Client: How does an antibody grip helices where lysines and glutamates, costly to strip of water, sit among small nonpolar side chains? That is the problem on 50S ribosomal protein L30e from Nitrososphaerota.

The target is: MKVLEKVIRDAVAADKYKSGVKEVLQSVKGTKLIIVSKSIDSADRAKLEEQAKAANVAVYEYHGTSVQLGKLCNKPFRITAIAIKSGTAAEIEAIMAEKEAAAAK

My starting Fv, numbered sequentially along each chain, is: VH: QVQLQQSAAELARPGASVKMSCKASGYKYKYFGFHWVKQRPGQGLEWIGYISLHFGLAEYNQNFKDKTTLTADKSSSTAYMQLNSLTSEDSAVYYCARDDYETWFAYWGQGTLVTVSA VL: DIVLTQSPASLAVSLGQRATISCRASESVKHGGHDFLNWFQQTPGQPPKLLIYGASNLASGVPARFSGSGSGTDFSLNIHPMEEDDTAMYFCQQVLKMPLTFGGGTKLEIK

The predicted pose of the binder on its target:
């Protein structure tokens, strides 16, 4: 949670991200982390996960709405999907490990 | 329980290379990596870098970028560190460490002593 | 690089008394309301042991007589009451920015 927020805000502040389902699908290669809101269309989610798997890019499902994800990114509009282009492997793995541990409970 | 088992102590000559290992057991997460830390006798701790098991990517402290090579074998949950062009400054204990899901550096190996002597 | 300066370098404390160790960062280790600062204990011949994470959170299995405080650039580790087993080196560490860095250490012993 703390590391997720840091990674998102650092990437947005440095303009190292792409937002929007179409834009994310076009830039999966080289992406450090893909974040989706729960409100993403299931067909779009499936396309993103398929491409992310092929490129060995982790997909994180944000617990909040697309409006809340937009707010976390310091944007006045909703964000359904965002590709993060920065962050260390250690940070990305910590984010995904926290989610795995939560799901196992 | 999570355990990190490091390879045995190394004795090497100046100019040689050594390769040590760190094997994790008791770990069940898909996303997993290792930090490496150097400690010279009577001195503090230096972070060397991080190797991702899942992504296979290494991240280095710039001071160690030309000295070290970090690799991993995902199937055996083992990380490796190679030290090149050894000098007396490389004589130290080298630790591997692993994060827990909410804490960094939660688990440590027992250390591998490297002694460089002529 | 974020430099962590610990003080004192060496400290002797009577059994049952309070030990306080300081860590100062050359730049803030705070991000989004969270401090990325850990404390470790190391006894001779052993690896470091995590005591405190996030400046003030007690790690699993660590006795409540250990506590951390501070924020931003100034942090403290407190041990009260001091026990014989607390004789060790203590290190702070920042995990906000790479390269990850450690303080120079504080040797704590029984007076």
């Amino acid at each position: 949670m703390k590391v997720l927020e840091k990674v998102i805000r650092d990437a947005v502040a440095a303009d190292k991200y792409k937002s929007g389902v179409k834009e994310v699908l076009q830039s999966v290669k080289g992406t450090k982390l893909i974040i989706v809101s729960k409100s993403i269309d299931s067909a779009d989610r499936a396309k993103l996960e398929e491409q992310a798997k092929a490129a060995n890019v982790a997909v994180y499902e944000y617990h909040g709405t697309s409006v809340q994800l937009g707010k976390l990114c310091n944007k006045p509009f909703r964000i359904t999907a965002i590709a993060i282009k920065s962050g260390t492997a250690a940070e990305i793995e910590a984010i995904m490990a926290e989610k795995e541990a939560a799901a196992a409970k | 329980q999570v355990q990190l088992q490091q390879s045995a102590a190394e004795l090497a000559r100046p100019g040689a290379s050594v390769k040590m290992s760190c094997k994790a057991s008791g770990y069940k997460y898909k996303y997993f990596g290792f930090h490496w830390v150097k400690q010279r006798p009577g001195q503090g701790l230096e972070w060397i870098g991080y190797i991702s098991l899942h992504f296979g990517l290494a991240e280095y402290n710039q001071n160690f970028k030309d000295k070290t090579t970090l690799t991993a074998d995902k199937s055996s949950s083992t990380a490796y560190m190679q030290l090149n062009s050894l000098t007396s400054e490389d004589s130290a204990v080298y630790y591997c460490a692993r994060d827990d899901y909410e804490t960094w550096f939660a688990y440590w190996g027992q250390g591998t002593l490297v002694t460089v002597s002529a | 690089d974020i430099v962590l300066t610990q003080s004192p370098a060496s400290l002797a404390v009577s059994l049952g008394q309070r030990a306080t160790i300081s860590c100062r960062a050359s730049e803030s280790v705070k991000h989004g309301g969270h401090d990325f600062l850990n404390w470790f204990q190391q006894t001779p011949g052993q690896p470091p042991k995590l005591l405190i994470y996030g400046a003030s959170n007690l790690a699993s299995g660590v006795p409540a007589r250990f506590s951390g405080s501070g924020s931003g650039t100034d942090f403290s580790l407190n041990i009260h009451p001091m026990e014989e087993d607390d004789t060790a080196m203590y290190f702070c560490q920042q995990v906000l920015k790479m390269p990850l860095t450690f303080g120079g250490g504080t040797k704590l012993e029984i007076k």

Consultant: The heavy chain lies along the target's C-terminal helix, around A89 to A101, while the light chain mainly meets the N-terminal helix at K2, K6 and D10. All structures and binding effects here are model predictions, not experimental findings. Each variant builds on the current lead and is compared with it.

Client: Does heavy F32Y/G33K retain less affinity than the starting design?

Consultant: Yes, far less is predicted. Both original residues only graze target E93, and the variant has no reliable pose. Lysine may not fit where glycine sits, but the two mutations cannot be separated.

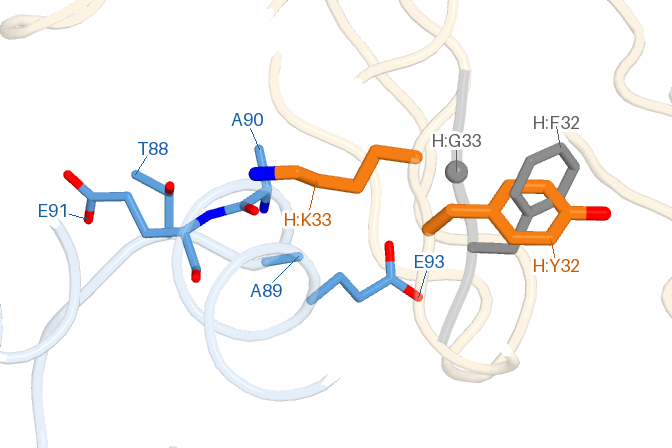
Heavy F32Y/G33K overlaid on the earlier pose near target A89, A90 and E93, with old side chains gray, new ones orange and target residues blue. These views use one predicted model apiece and draw its polar contacts as dashes; the text goes by what most predictions agree on, which may be fewer bonds.

Client: Is heavy Y50F/F55I going to bind worse?

Consultant: Yes, worse in the model. Heavy F50 still rests against target A89, A90 and E93, but lacks the hydroxyl that bonds to E93. Heavy I55 keeps target I92 while losing E93, and heavy H54 loses its hydrogen bond to target N56. Any of these losses could contribute.

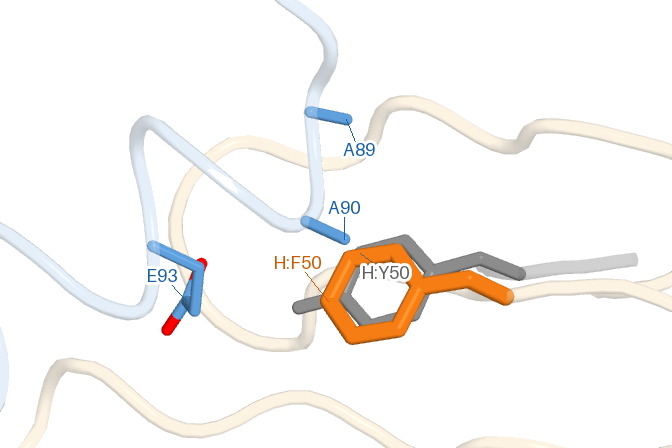
Heavy Y50F beside target A89, A90 and E93.

Client: How does light H31R alter the interaction?

Consultant: The predicted interaction is enhanced, making this the current lead. In CDR-L1, histidine lies against target K6 and hydrogen-bonds to D10. Arginine keeps K6, forms a salt bridge with D10, and reaches R9, bonding to its backbone. Its length and positive charge probably suit that acidic spot.

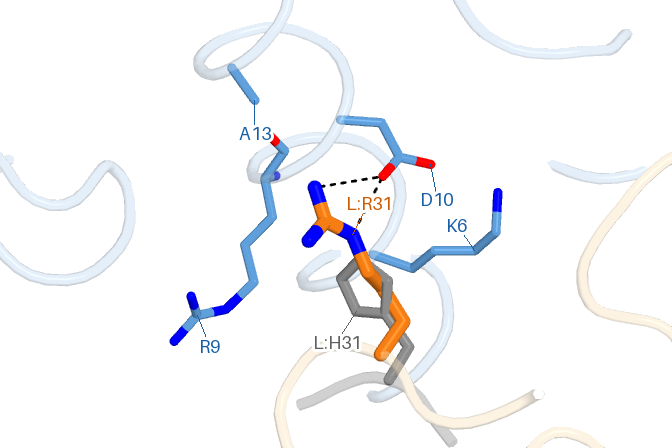
Light H31R with target K6, R9, D10 and A13.

Client: Will heavy Y31V/E59Q let the binder engage more strongly?

Consultant: No, far less strongly by prediction, with no dependable pose. In the lead, heavy Y31 covers target A58, E93 and M96, while heavy E59 accepts hydrogen bonds from the target's A89 and A90 backbone. Losing either the ring or the charge could be responsible.

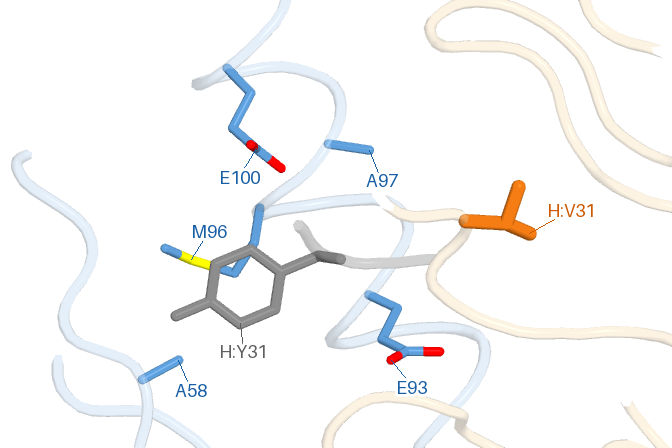
Heavy Y31V overlaid on the earlier pose near target E93, M96 and E100.

Client: What would you expect from heavy F32G/light L100Y?

Consultant: Expect stronger binding, probably, so both mutations join the lead. Heavy F32 only skims target E93, whereas glycine bonds to it through the backbone. Heavy L53 gains a similar bond as heavy Y50 loses its own. Removing the ring may let the loops settle around the carboxylate. Light Y100 brushes target T88 and A90, where leucine has no lasting contact, and may also contribute.

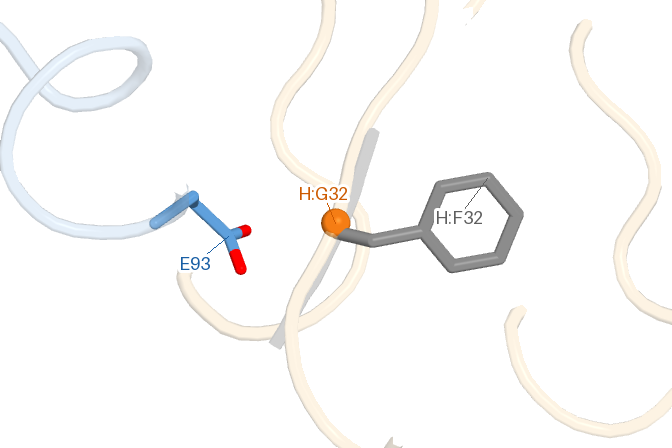
Heavy F32G beside target E93.

Client: Should I expect heavy E59Y/E102S to boost binding?

Consultant: No, expect a steep decline. Heavy Y59 keeps the bond to target A89's backbone but loses A90. Glutamate plausibly fits better because backbone NH groups at the start of a helix welcome negative charge. Heavy position 102 makes only glancing contacts either way, though its mutation may still matter.

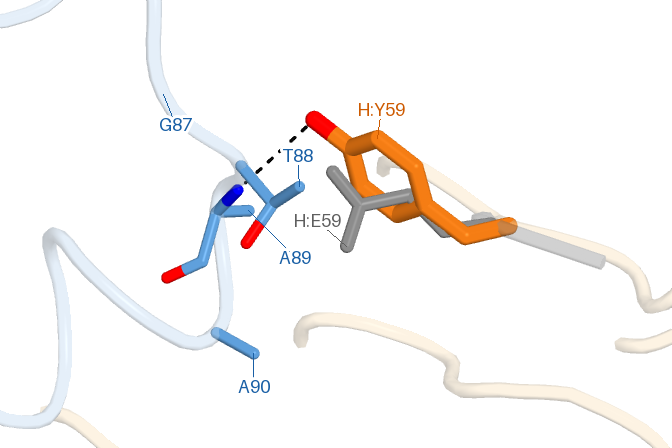
Heavy E59Y with target T88, A89 and A90.

Client: Does heavy L53Y retain less affinity?

Consultant: No, predicted affinity is about the same, and the lead stands. This CDR-H2 position bonds to target E93 through its backbone, which tyrosine preserves. Heavy E102 picks up target M1 and K2 without evident benefit.

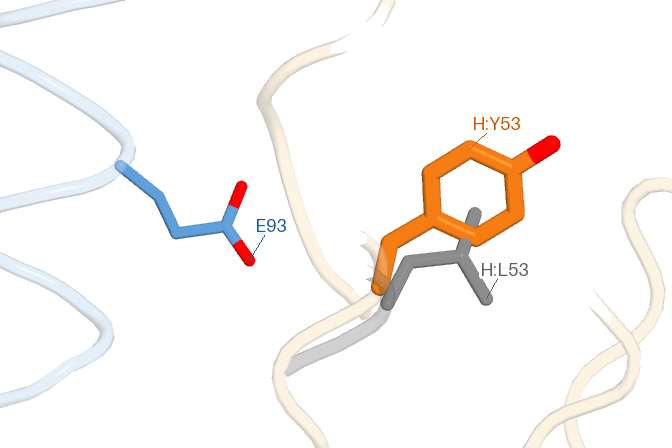
Heavy L53Y beside target E93.

Client: Is heavy K30R/S52L going to bind worse?

Consultant: Yes, far worse in the model, and no convincing pose emerges. Heavy K30 uses its backbone to bond with target E100, which arginine could also do. Heavy S52 hydrogen-bonds to target E93, so the bulkier, nonpolar leucine is the likelier culprit.

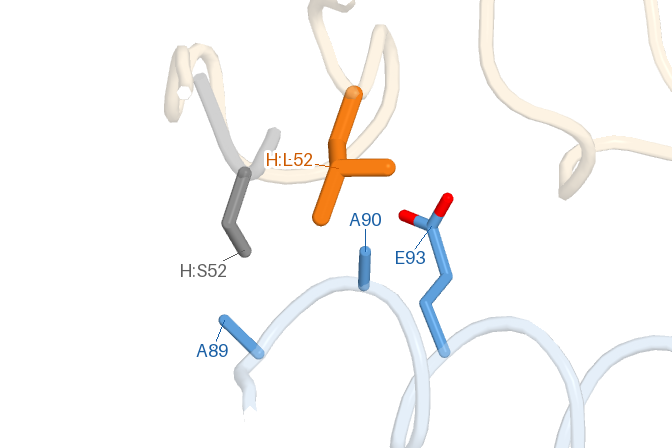
Heavy S52L with target A89, A90 and E93.

Client: How does heavy S52H/light N57D alter the interaction?

Consultant: The predicted interaction is greatly diminished, with the pose uncertain. Light N57 scarcely meets target K2 in the lead. Histidine can donate a hydrogen bond as serine does, so this second setback at heavy 52 suggests tight space beside target E93, although neither variant isolates the position.

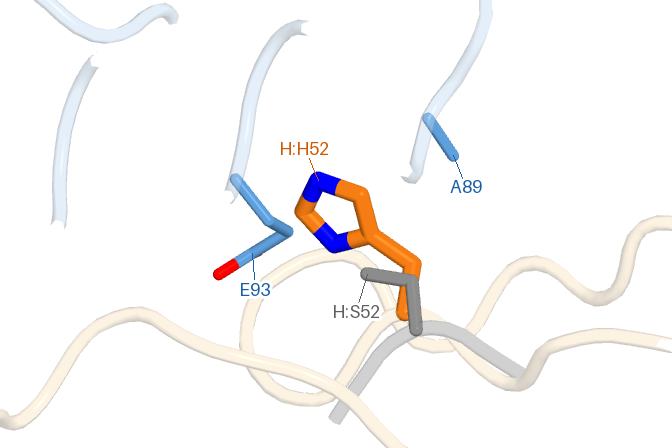
Heavy S52H beside target A89 and E93.

Client: Will heavy Y50M/light R31E let the binder engage more strongly?

Consultant: No, far less strongly, the model suggests, and it finds no trustworthy pose. Glutamate would put like charges together where light R31 pairs with target D10. Methionine also removes the flat ring covering target A89 and A90, so both mutations are suspect.

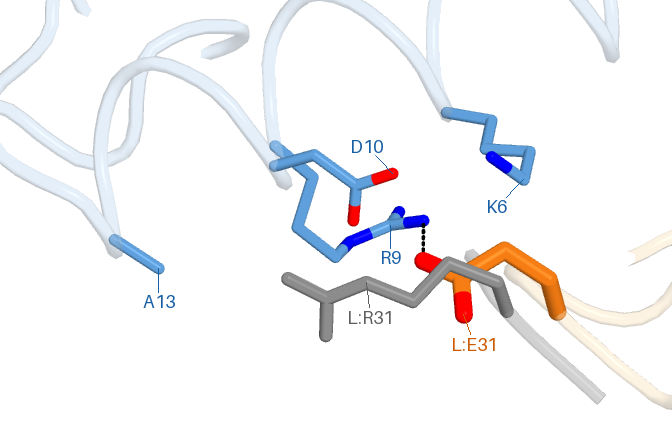
Light R31E with target K6, R9 and D10.

Client: What would you expect from heavy G33H/light R31Y?

Consultant: Expect much weaker binding, with no settled pose. Tyrosine cannot reproduce the salt bridge to target D10, and histidine adds bulk at heavy 33, near target E93. Crowding would fit the earlier G33K result too, but remains an inference.

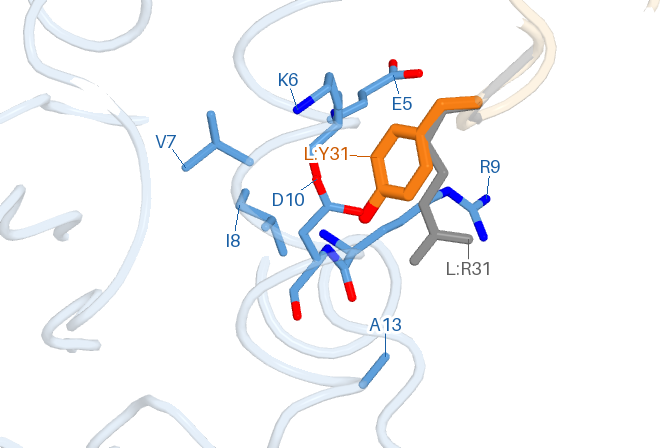
Light R31Y overlaid on the earlier pose near target K6, R9 and D10.

Client: Should I expect heavy E102L/W104R to boost binding?

Consultant: No, expect a large decline. In CDR-H3, W104 spans both target helices, touching V3, A90, E91 and A94, whereas arginine holds no stable contact. That largely nonpolar patch probably needs the broad ring. Heavy position 102 remains marginal, with leucine just brushing target V3 and E98.

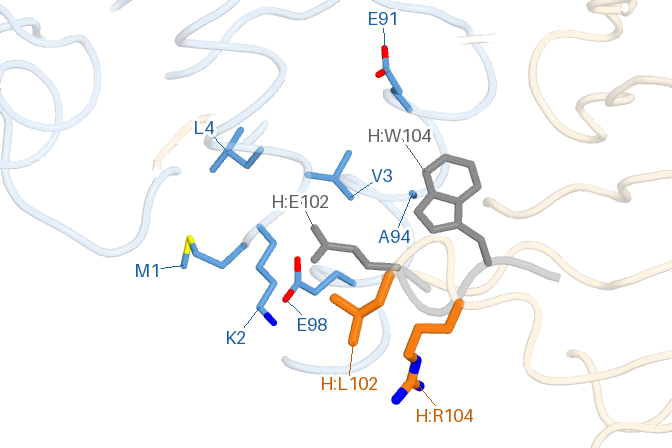
Heavy E102L/W104R with target V3, E91, A94 and E98.

Client: Does heavy K30P/light R31K retain less affinity?

Consultant: Yes, far less is predicted. Light K31 keeps the salt bridge to target D10 but loses the bond to R9's backbone. Heavy P30 touches target E100, yet the backbone bonds from heavy 30 and 31 to that residue vanish. Proline has no backbone NH and may also distort CDR-H1.

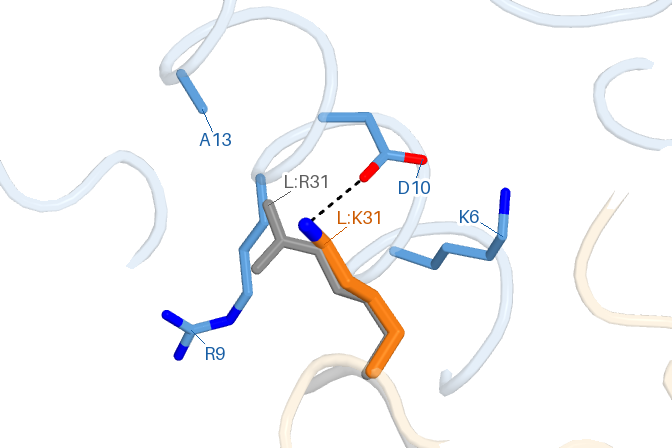
Light R31K with target K6, R9 and D10.

Client: Is heavy H54T/light R31K going to bind worse?

Consultant: No, about equally in the model, so the lead stays. Heavy T54 keeps the backbone bond to target E93 and adds one from its side chain. Light K31 gives up target R9 but still pairs with D10. This points to proline as the previous variant's problem, unless threonine is offsetting a cost of lysine.

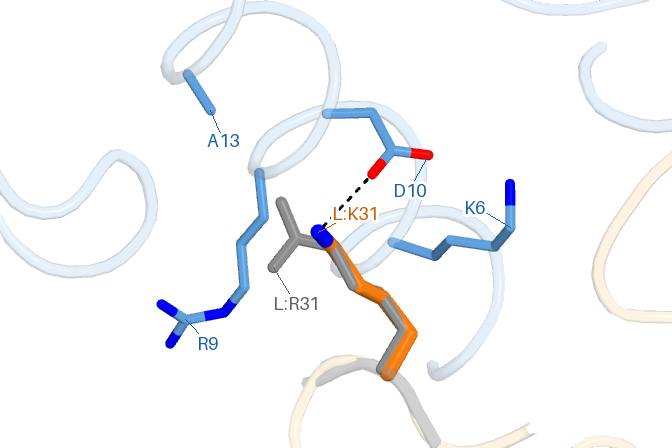
Light R31K near target K6, R9, D10 and A13.

Client: How does heavy Y101V/light L96F alter the interaction?

Consultant: The predicted interaction is enhanced, and both mutations enter the lead. Heavy V101 keeps target E98 but gives up A97 and A101. Light F96, like leucine, lies against target K6 and bonds to it through the backbone. Heavy E102 gains target M1 and K2, but it also does so in variants showing no benefit. The contacts do not clearly explain this gain.

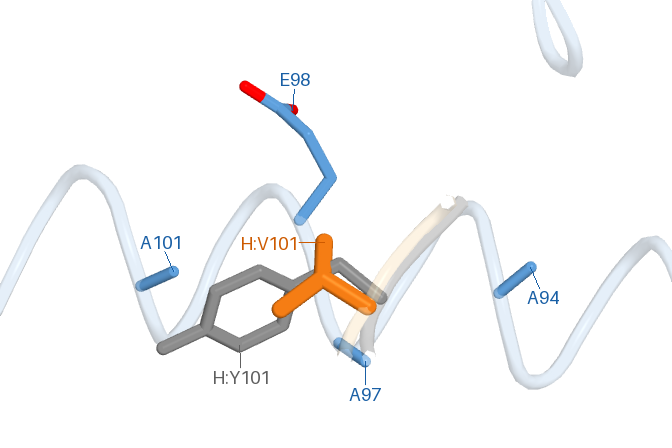
Heavy Y101V with target A97, E98 and A101.

Client: Will heavy F55Y/light F96N let the binder engage more strongly?

Consultant: No, less strongly by prediction. Heavy Y55 shifts from target I92 toward N56 and A58, while heavy L53 and H54 lose their backbone bonds to target E93. Light N96 keeps its backbone bond to target K6 but no longer nestles against it. Lost nonpolar contact on either chain could explain the decline.

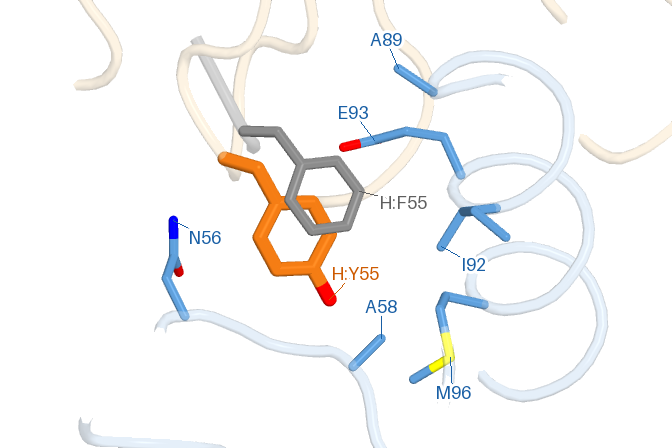
Heavy F55Y with target N56, A58, I92 and E93.

Client: Which design comes out best, then?

Consultant: The one combining heavy F32G/Y101V with light H31R/L96F/L100Y. It is predicted to bind far better than the start, with a confidently modelled interface.

Its sequence is: VH: QVQLQQSAAELARPGASVKMSCKASGYKYKYGGFHWVKQRPGQGLEWIGYISLHFGLAEYNQNFKDKTTLTADKSSSTAYMQLNSLTSEDSAVYYCARDDVETWFAYWGQGTLVTVSA VL: DIVLTQSPASLAVSLGQRATISCRASESVKRGGHDFLNWFQQTPGQPPKLLIYGASNLASGVPARFSGSGSGTDFSLNIHPMEEDDTAMYFCQQVFKMPYTFGGGTKLEIK

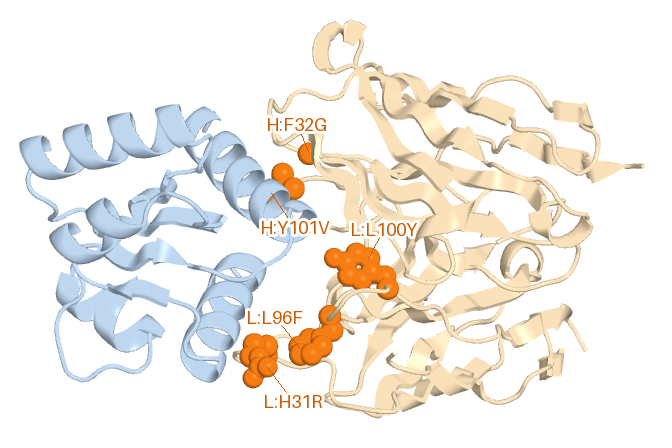
The final complex, with the target pale blue, the binder pale orange and side chains that differ from the start as orange spheres.

Client: What does this target want from a binder?

Consultant: The predictions favor surrounding target E93 with hydrogen bonds, from the backbones of heavy G32, L53 and H54 and the small hydroxyl side chain of heavy S52. They favor a long cation at light 31 for target D10, with arginine the best supported, and a carboxylate at heavy 59 for the target's A89 and A90 backbone.

Aromatic rings supply much of the remaining contact: heavy Y31 on target M96, heavy Y50 on target A89 and A90, heavy F55 on target I92, heavy W104 between the helices, and light F96 on target K6. Heavy 53 tolerates tyrosine, and heavy 101 can be as small as valine.

The predictions argue against bulk at heavy 33 or 52, proline at heavy 30, negative charge facing target D10, and replacing heavy W104 with arginine. Those warnings come from paired mutations, so the blame on each position is inferred.